Q: What surface of the target does the binder cover?

A: The target is RelE, an addiction module toxin from unclassified Candidatus Peregrinibacteria. The binder, a helical minibinder of 78 residues, covers a hydrophobic patch formed by a helix and neighbouring strands and loops, with charged residues around the rim. All structures and outcomes here are computed, and real binding may differ.

Q: These are the starting sequences.

Target: MYKIVITEHFKKQLKKLVKKDRFLKERVINTLNCFDKNQSIAIGRAIFKIRIQGLGKGKSGGYRLYIFLLEAEGILAPICIYSKNDIESISFDELADHFRLIKAELASLL

Binder: MREVERFLKRLEKVENAREMEALIREIERYVKRRDEVELEALIYHLMEEVREYGDDPEGLRKIKRDMRRLLEELLEQQ

Structure prediction before any mutation:
Amino acid sequence: MYKIVITEHFKKQLKKLVKKDRFLKERVINTLNCFDKNQSIAIGRAIFKIRIQGLGKGKSGGYRLYIFLLEAEGILAPICIYSKNDIESISFDELADHFRLIKAELASLL
Amino acid sequence: MREVERFLKRLEKVENAREMEALIREIERYVKRRDEVELEALIYHLMEEVREYGDDPEGLRKIKRDMRRLLEELLEQQ
Repeated sequence: MYKIVITEHFKKQLKKLVKKDRFLKERVINTLNCFDKNQSIAIGRAIFKIRIQGLGKGKSGGYRLYIFLLEAEGILAPICIYSKNDIESISFDELADHFRLIKAELASLL
Repeated sequence: MREVERFLKRLEKVENAREMEALIREIERYVKRRDEVELEALIYHLMEEVREYGDDPEGLRKIKRDMRRLLEELLEQQ
């Protein structure tokens, strides 16, 4: 069972999306609580991509959630989340910035 | 590091998606030896970009720019 650590950086991202999908926070938390690395898409050794279902209508797509697994510490930390309706895929620069900011905030918390 | 400098020189000579994919696979092997998981994830992302738009000349140019930034950061870590 992983300890879930939520950074302020991630909270700001989630807050923007919850305005359109008021139950998204619950789906994100449930997804993190049920995380199984063997059933998730790994991108490298410690980072995973997870699809989160949207509102289910043809106009609303799902979400993509990136998470950081610090296995030795038993910590699971969301990195970023975006709606596939807003962007087709996250840019290289945005993803690199999310990694940098999350690692810095996690280092200060631990 | 001599390997990263060699990668940069090869990057500038890449002309198509196939050559970019081959280079990315070699860089992936190098990055795995360094135990830096965020770099591995960025390399994975670059490979996805090659699959999606590496055959478009503008797409390939964007991928080269992103890869150059990654390799230059690796040089700064030396």

The first mutation is A41W. The binder's Ala41, in helix 3, sits against the target's Ile43, Ile47 and Phe99. For predicted binding, is this an upgrade or a downgrade?

A: A large downgrade. The binder can no longer be placed reliably on the target. Alanine's methyl group probably fits a space too tight for tryptophan.

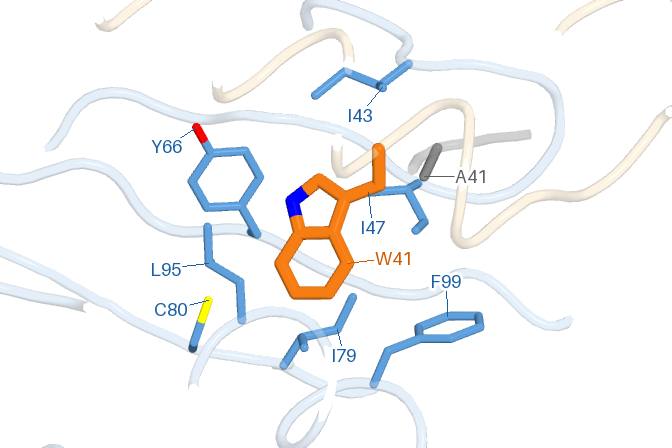
A41W near the target's Ile43, Ile47 and Phe99, with the old side chain gray, the new one orange and target residues blue. These views use one predicted model apiece and draw its polar contacts as dashes; the text counts only contacts that most of the models share.

Q: Does A41Y, replacing the same methyl group, sacrifice predicted binding strength?

A: Yes, plainly, though less than tryptophan. The binding position is again uncertain, which suggests that an aromatic ring crowds this spot.

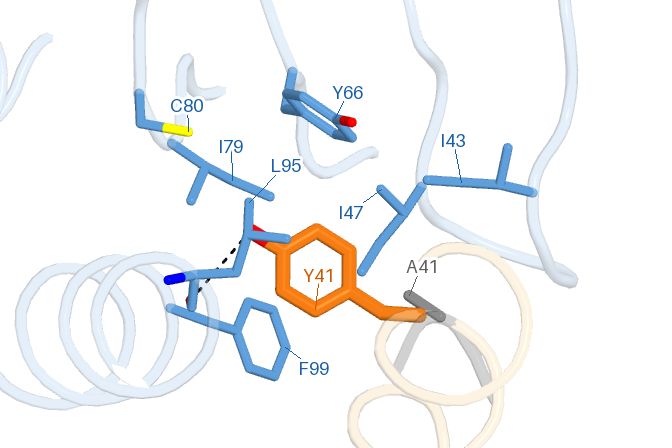
A41Y with the target's Ile43, Ile47, Tyr66 and Phe99.

Q: The next design combines E40G, L46M and E48D. The binder's Glu40 touches the target's Gly44 and holds Arg45 through a salt bridge and a hydrogen bond to its backbone. Binder Leu46 meets target Phe92, and binder Glu48 pairs with target Lys49. Is the design predicted to bind better?

A: No, much worse, and no dependable complex emerges. Glycine gives up the salt bridge and may loosen the helix, but any of the three could be responsible.

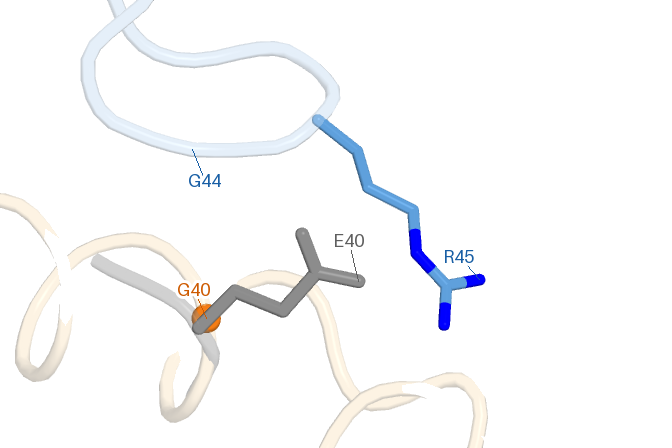
E40G beside the target's Gly44 and Arg45.

Q: The binder's Asp66, in helix 4, rests on the target's Phe92, near the like charge of target Asp93. Is D66Y a predicted upgrade or downgrade?

A: A large downgrade, with no clear binding arrangement. Removing a repulsion sounds helpful, but a larger side chain may not fit beside Phe92.

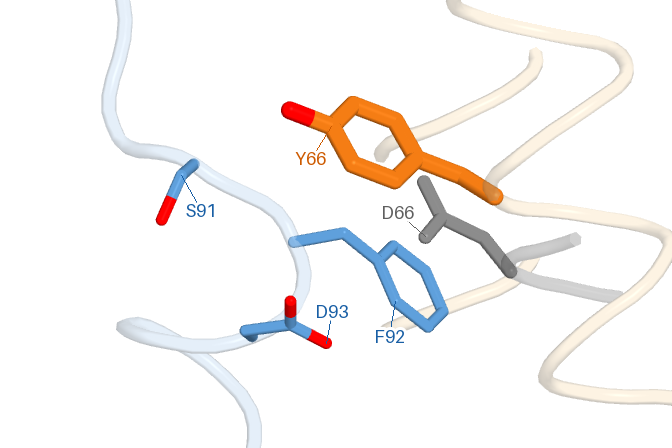
D66Y with the target's Ser91, Phe92 and Asp93.

Q: The binder's Glu36, in the loop before helix 3, only grazes the target's Arg45. Does E36W sacrifice predicted strength?

A: No, strength is predicted to improve, and this design becomes the current lead. Trp36 makes no lasting contact with the target, and the binder's Glu40 stops touching target Gly44, so contacts do not explain the gain. An effect on the loop's shape is one possibility.

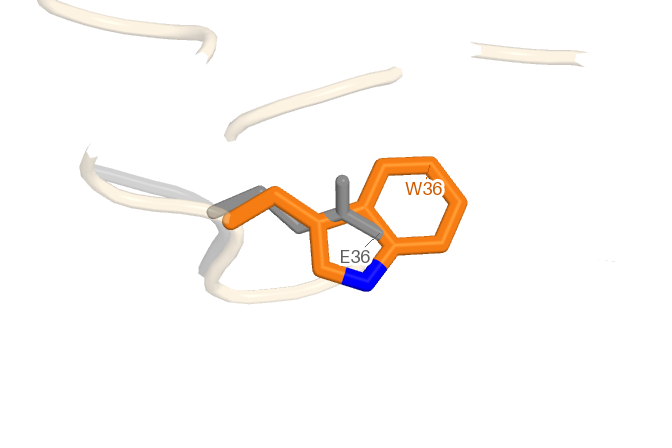
E36W, with no target residue close enough to be drawn.

Q: With E36W carried forward, take E40D, A41G and R69K. The binder's Glu40 pairs with target Arg45, and its Ala41 fills the tight hydrophobic spot. Its Arg69 lies on target Phe92 and forms salt bridges with Asp93 and Asp97. Does predicted binding go up?

A: No, it falls far below the current lead, and the binder's placement is unresolved. All three side chains shrink, so lost reach and packing are plausible causes, though their shares are unknown.

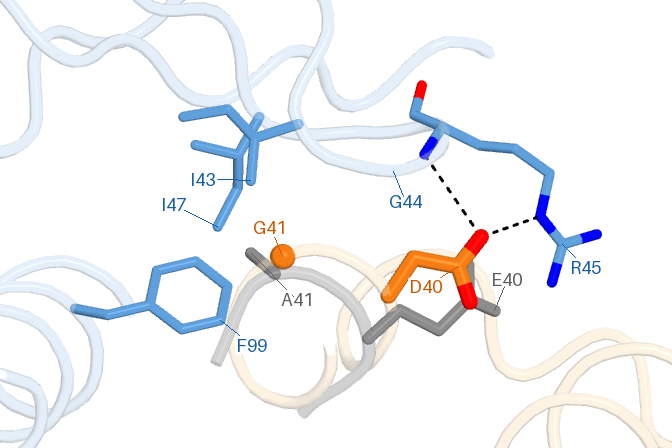
E40D and A41G with the target's Ile43, Arg45, Ile47 and Phe99.

Q: E40S alone replaces the glutamate that pairs with the target's Arg45. A predicted upgrade or downgrade?

A: A large downgrade, leaving no trustworthy model of the complex. Serine is short and neutral, so it cannot supply that salt bridge, which probably helps anchor helix 3.

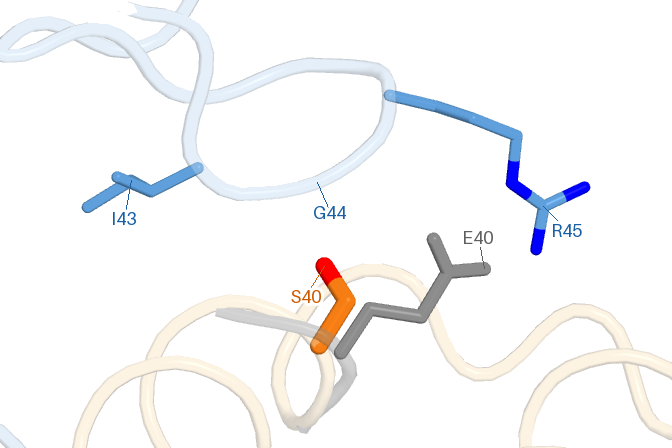
E40S, laid onto the earlier design's pose, with the target's Ile43, Gly44 and Arg45.

Q: The binder's Tyr44 leans on the target's Ile43. Does Y44F sacrifice predicted strength?

A: Yes, heavily, and where the binder sits becomes uncertain. Only a hydroxyl is removed, and it has no evident hydrogen bond to the target, so the contacts leave this loss unexplained.

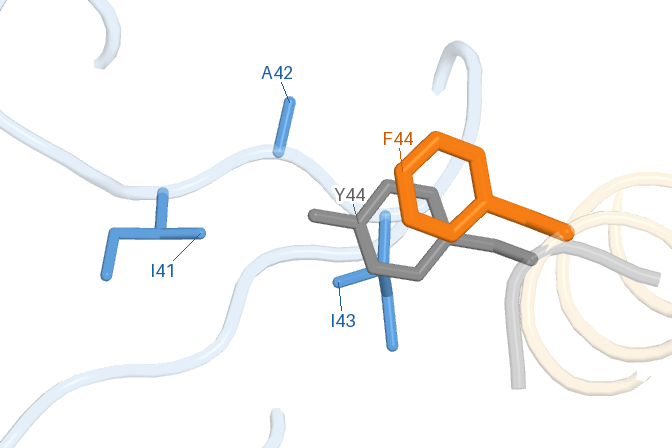
Y44F beside the target's Ile41, Ala42 and Ile43.

Q: Does E40Q, again at the partner of the target's Arg45, make the binder bind better in the prediction?

A: No, far worse, with no settled position on the target. Glutamine keeps glutamate's length but lacks its charge, which suggests that the charge matters.

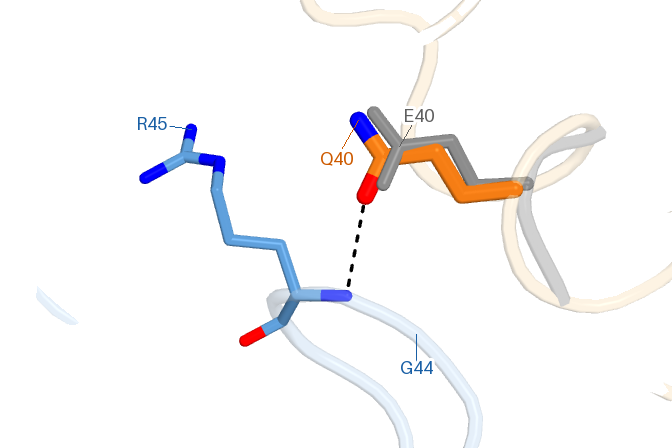
E40Q with the target's Gly44 and Arg45.

Q: Now E40D, A41L and L70I. The first two alter the contacts with the target's Arg45 and with its Ile43, Ile47 and Phe99, while the binder's Leu70 touches target Phe92. Is the predicted result an upgrade or a downgrade?

A: A large downgrade, and the model cannot dock the binder convincingly. Leucine may crowd binder position 41 as the aromatics seem to, but this design does not isolate it.

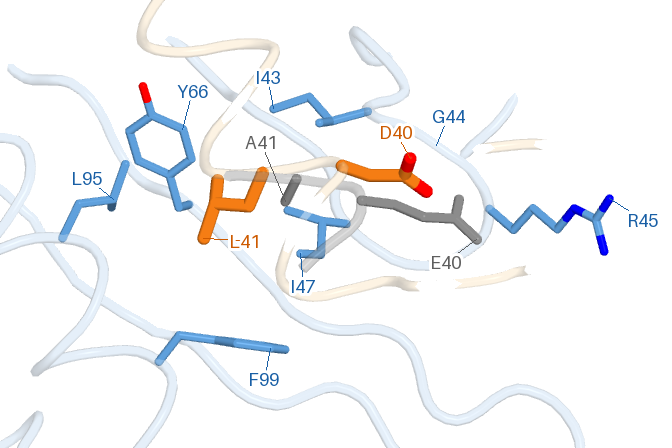
A41L and E40D with the target's Ile43, Arg45, Ile47 and Phe99.

Q: Consider E40F, L42E and L70W. The binder's Glu40 pairs with target Arg45, its Leu42 nestles among target Phe92, Leu95, Ala96 and Phe99, and its Leu70 meets Phe92. Is predicted strength sacrificed?

A: Yes, severely, and no reliable complex forms in the model. The design removes a salt bridge, puts a charge into a hydrophobic patch and adds bulk beside Phe92. Each could hurt.

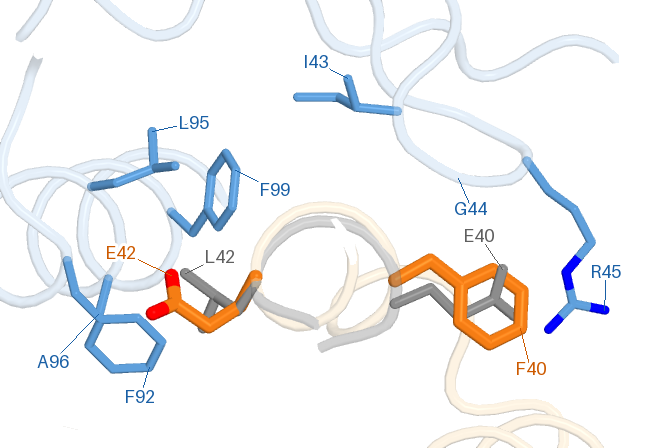
L42E and E40F, laid onto the earlier design's pose, with the target's Arg45, Phe92, Leu95 and Phe99.

Q: What about K32Y, L39Y and E73M? In the current lead, the binder's Lys32 in helix 2 just brushes target Arg45, its Leu39 has no persistent target contact, and its Glu73 in helix 4 forms a salt bridge with target Arg100. Is binding predicted to improve?

A: Yes, binding is predicted to go up, and all three mutations join E36W in the current lead. The binder's Tyr32 lies against Arg45 and hydrogen bonds to it through its own backbone. Met73 trades the salt bridge for packing on target Phe92, while Tyr39 still makes no steady contact. The binder's Ala41 also gains a backbone-to-backbone hydrogen bond with target Ile43. Fuller coverage of Arg45 and Phe92 may explain the gain, but no single mutation can take the credit.

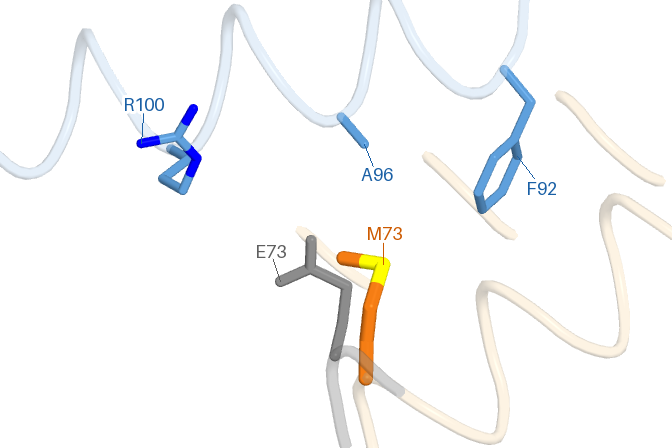
E73M with the target's Phe92, Ala96 and Arg100.

Q: On that lead come E40D, Y44F and D66M. The binder's Glu40 holds target Arg45 by a salt bridge and a hydrogen bond, its Tyr44 touches Ile43, and its Asp66 touches Phe92. A predicted upgrade or downgrade?

A: A large downgrade, although the new residues keep those contacts. Asp40 adds one with target Gly44, and binder Val37 reaches Arg45. However, binder Ala41 loses both its hydrogen bond and its packing with target Ile43, and binder Leu70 leaves Phe92. The binder appears to sit less snugly.

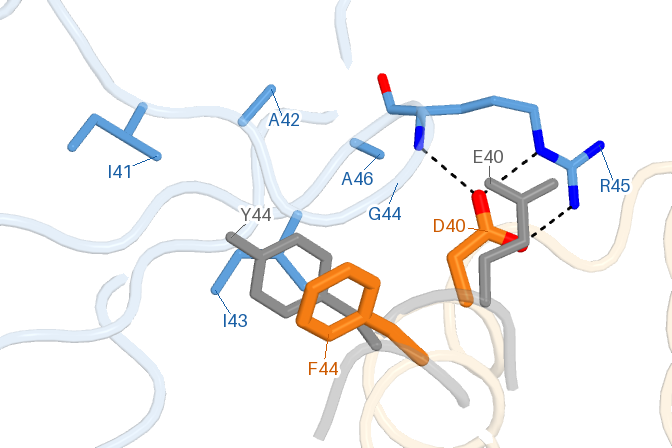
E40D and Y44F with the target's Ile43, Gly44 and Arg45.

Q: Does E40D alone, changing only that link to the target's Arg45, sacrifice predicted strength?

A: Yes, plainly. Asp40 keeps both bonds to Arg45 and touches target Gly44, and binder Val37 meets Arg45 too. But the binder's Glu38 and Leu42 lose target Phe99, and its Ala41 loses the hydrogen bond to Ile43. A shorter acid probably has to pull helix 3 out of position to reach its partner.

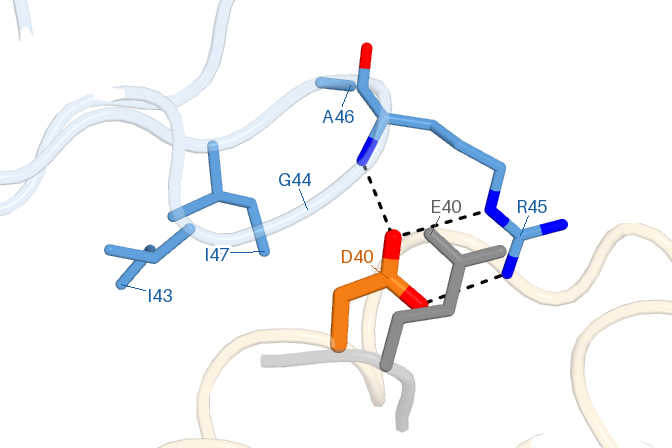
E40D with the target's Ile43, Gly44, Arg45, Ala46 and Ile47.

Q: Suppose E40D comes with E49L and Q77E. The binder's Glu40 holds target Arg45, its Glu49 scarcely reaches Phe92, and its Gln77 has no regular target contact. Is predicted binding better?

A: No, much worse. Neither Leu49 nor Glu77 engages the target steadily. Asp40 again holds Arg45 and touches Gly44. Binder Ala41 meets target Tyr66 but loses its hydrogen bond to Ile43, and binder Glu38 comes off Phe99. This resembles E40D alone, and the contacts do not explain the deeper drop.

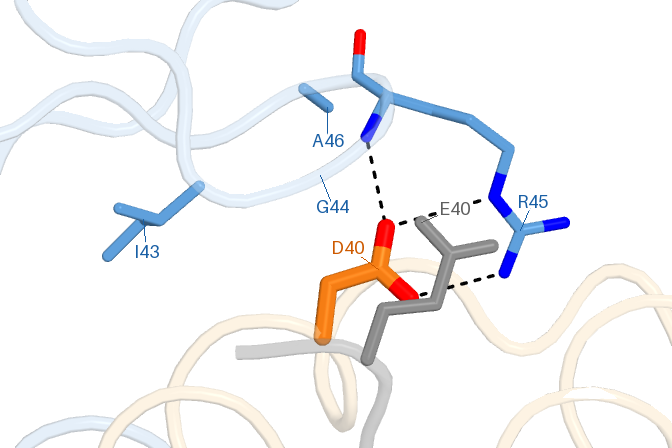
E40D beside the target's Ile43, Gly44, Arg45 and Ala46.

Q: Take V37G, Y44F and D66M. The binder's Val37 rests on target Ala46 and Phe68, its Tyr44 on Ile43 and its Asp66 on Phe92. For predicted binding, an upgrade or a downgrade?

A: A large downgrade, with the binding position left in doubt. Glycine removes a hydrophobic contact and may weaken helix 3, but Y44F is harmful by itself in an earlier lead, so the blame cannot be assigned.

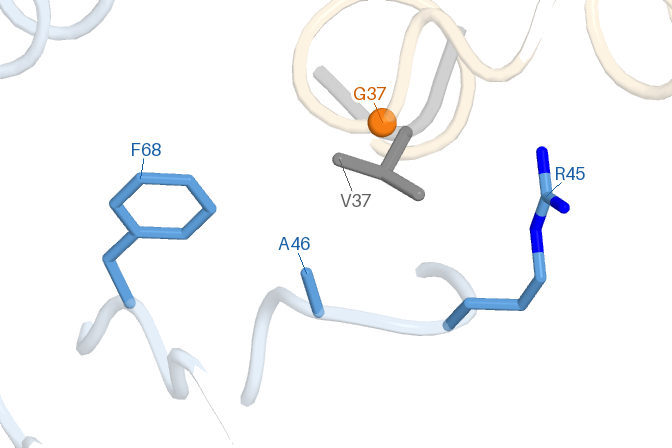
V37G with the target's Arg45, Ala46 and Phe68.

Q: Does D66M alone, at that contact with the target's Phe92, sacrifice predicted strength?

A: Yes, greatly. Met66 still touches Phe92, binder Val37 reaches target Arg45, and binder Arg69 hydrogen bonds to the backbone of target Asp93. But the binder's His45 loses its hydrogen bond to target Ile90 and its packing on Ile90 and Phe92, bonding to target Tyr66 instead. As with tyrosine here, a larger, uncharged side chain seems to disturb the fit around Phe92.

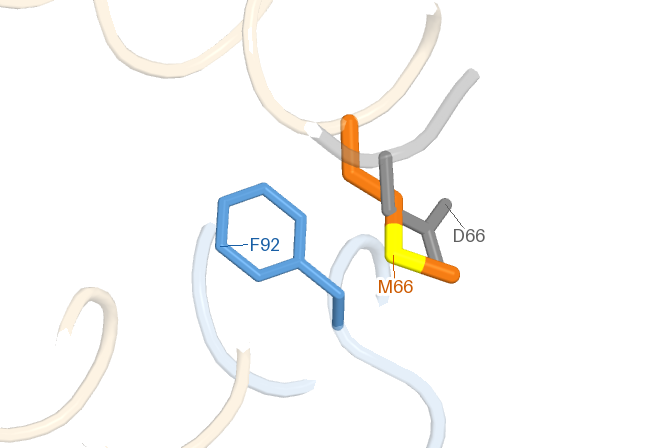
D66M beside the target's Phe92.

Q: The binder's His45 hydrogen bonds to the backbone of target Ile90 and sits against Ile90, Phe92 and Leu95. Does H45M improve predicted binding?

A: No, it is predicted to bind worse. Met45 keeps that packing and adds target Ser91, but cannot make the hydrogen bond. Elsewhere, binder Val37 gains target Arg45, Glu38 swaps packing on target Lys103 for Phe68, and Tyr39 hydrogen bonds to Lys103. Binder Tyr32 loses its hydrogen bond to Arg45, and binder Glu48 its salt bridge with target Lys49. Histidine's directional bond probably keeps the helix aligned.

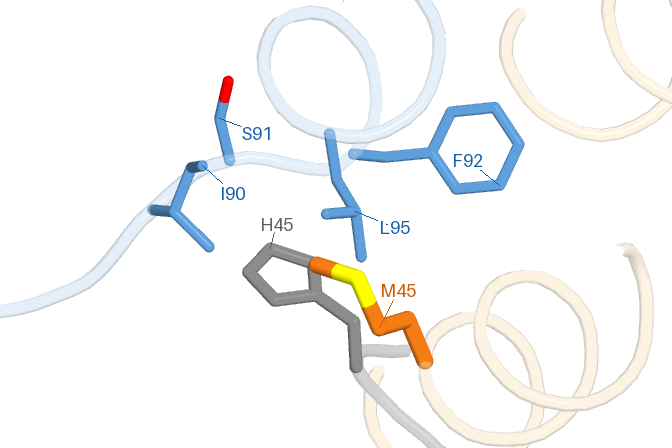
H45M with the target's Ile90, Ser91, Phe92 and Leu95.

Q: Which design is best overall?

A: The one carrying K32Y, E36W, L39Y and E73M. It is predicted to bind far better than the start, with a confidently modelled interface.

Final binder: MREVERFLKRLEKVENAREMEALIREIERYVYRRDWVEYEALIYHLMEEVREYGDDPEGLRKIKRDMRRLLEMLLEQQ

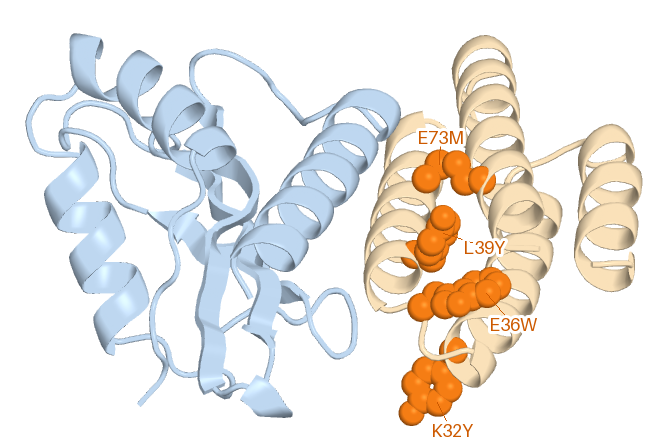
The final complex, with the target pale blue, the binder pale orange and side chains that differ from the start as orange spheres.

Q: What does this target want from a binder?

A: The predictions favor a close fit along helix 3. The clearest preferences are glutamate at binder position 40, with the charge and reach for target Arg45, a small alanine at 41 against Ile43, Ile47 and Phe99, tyrosine at 44 on Ile43, and histidine at 45 bonding to the backbone of Ile90. Aspartate at 66 beats both larger replacements.

The best design also covers target Phe92 with the binder's Leu42, Leu46, Arg69, Leu70 and Met73, and target Phe68 with Val37. At the rim, its Asp35, Glu38, Glu48 and Arg69 pair with the target's Arg45, Lys103, Lys49 and Asp93, respectively. None of these binder positions is tested alone.

The predicted gains come from the edges, with Trp36 and the combination of Tyr32, Tyr39 and Met73. The predictions argue against adding bulk at binder positions 41 or 66, shortening or neutralising Glu40, removing the hydroxyl of Tyr44, and trading the hydrogen bond of His45 for more packing.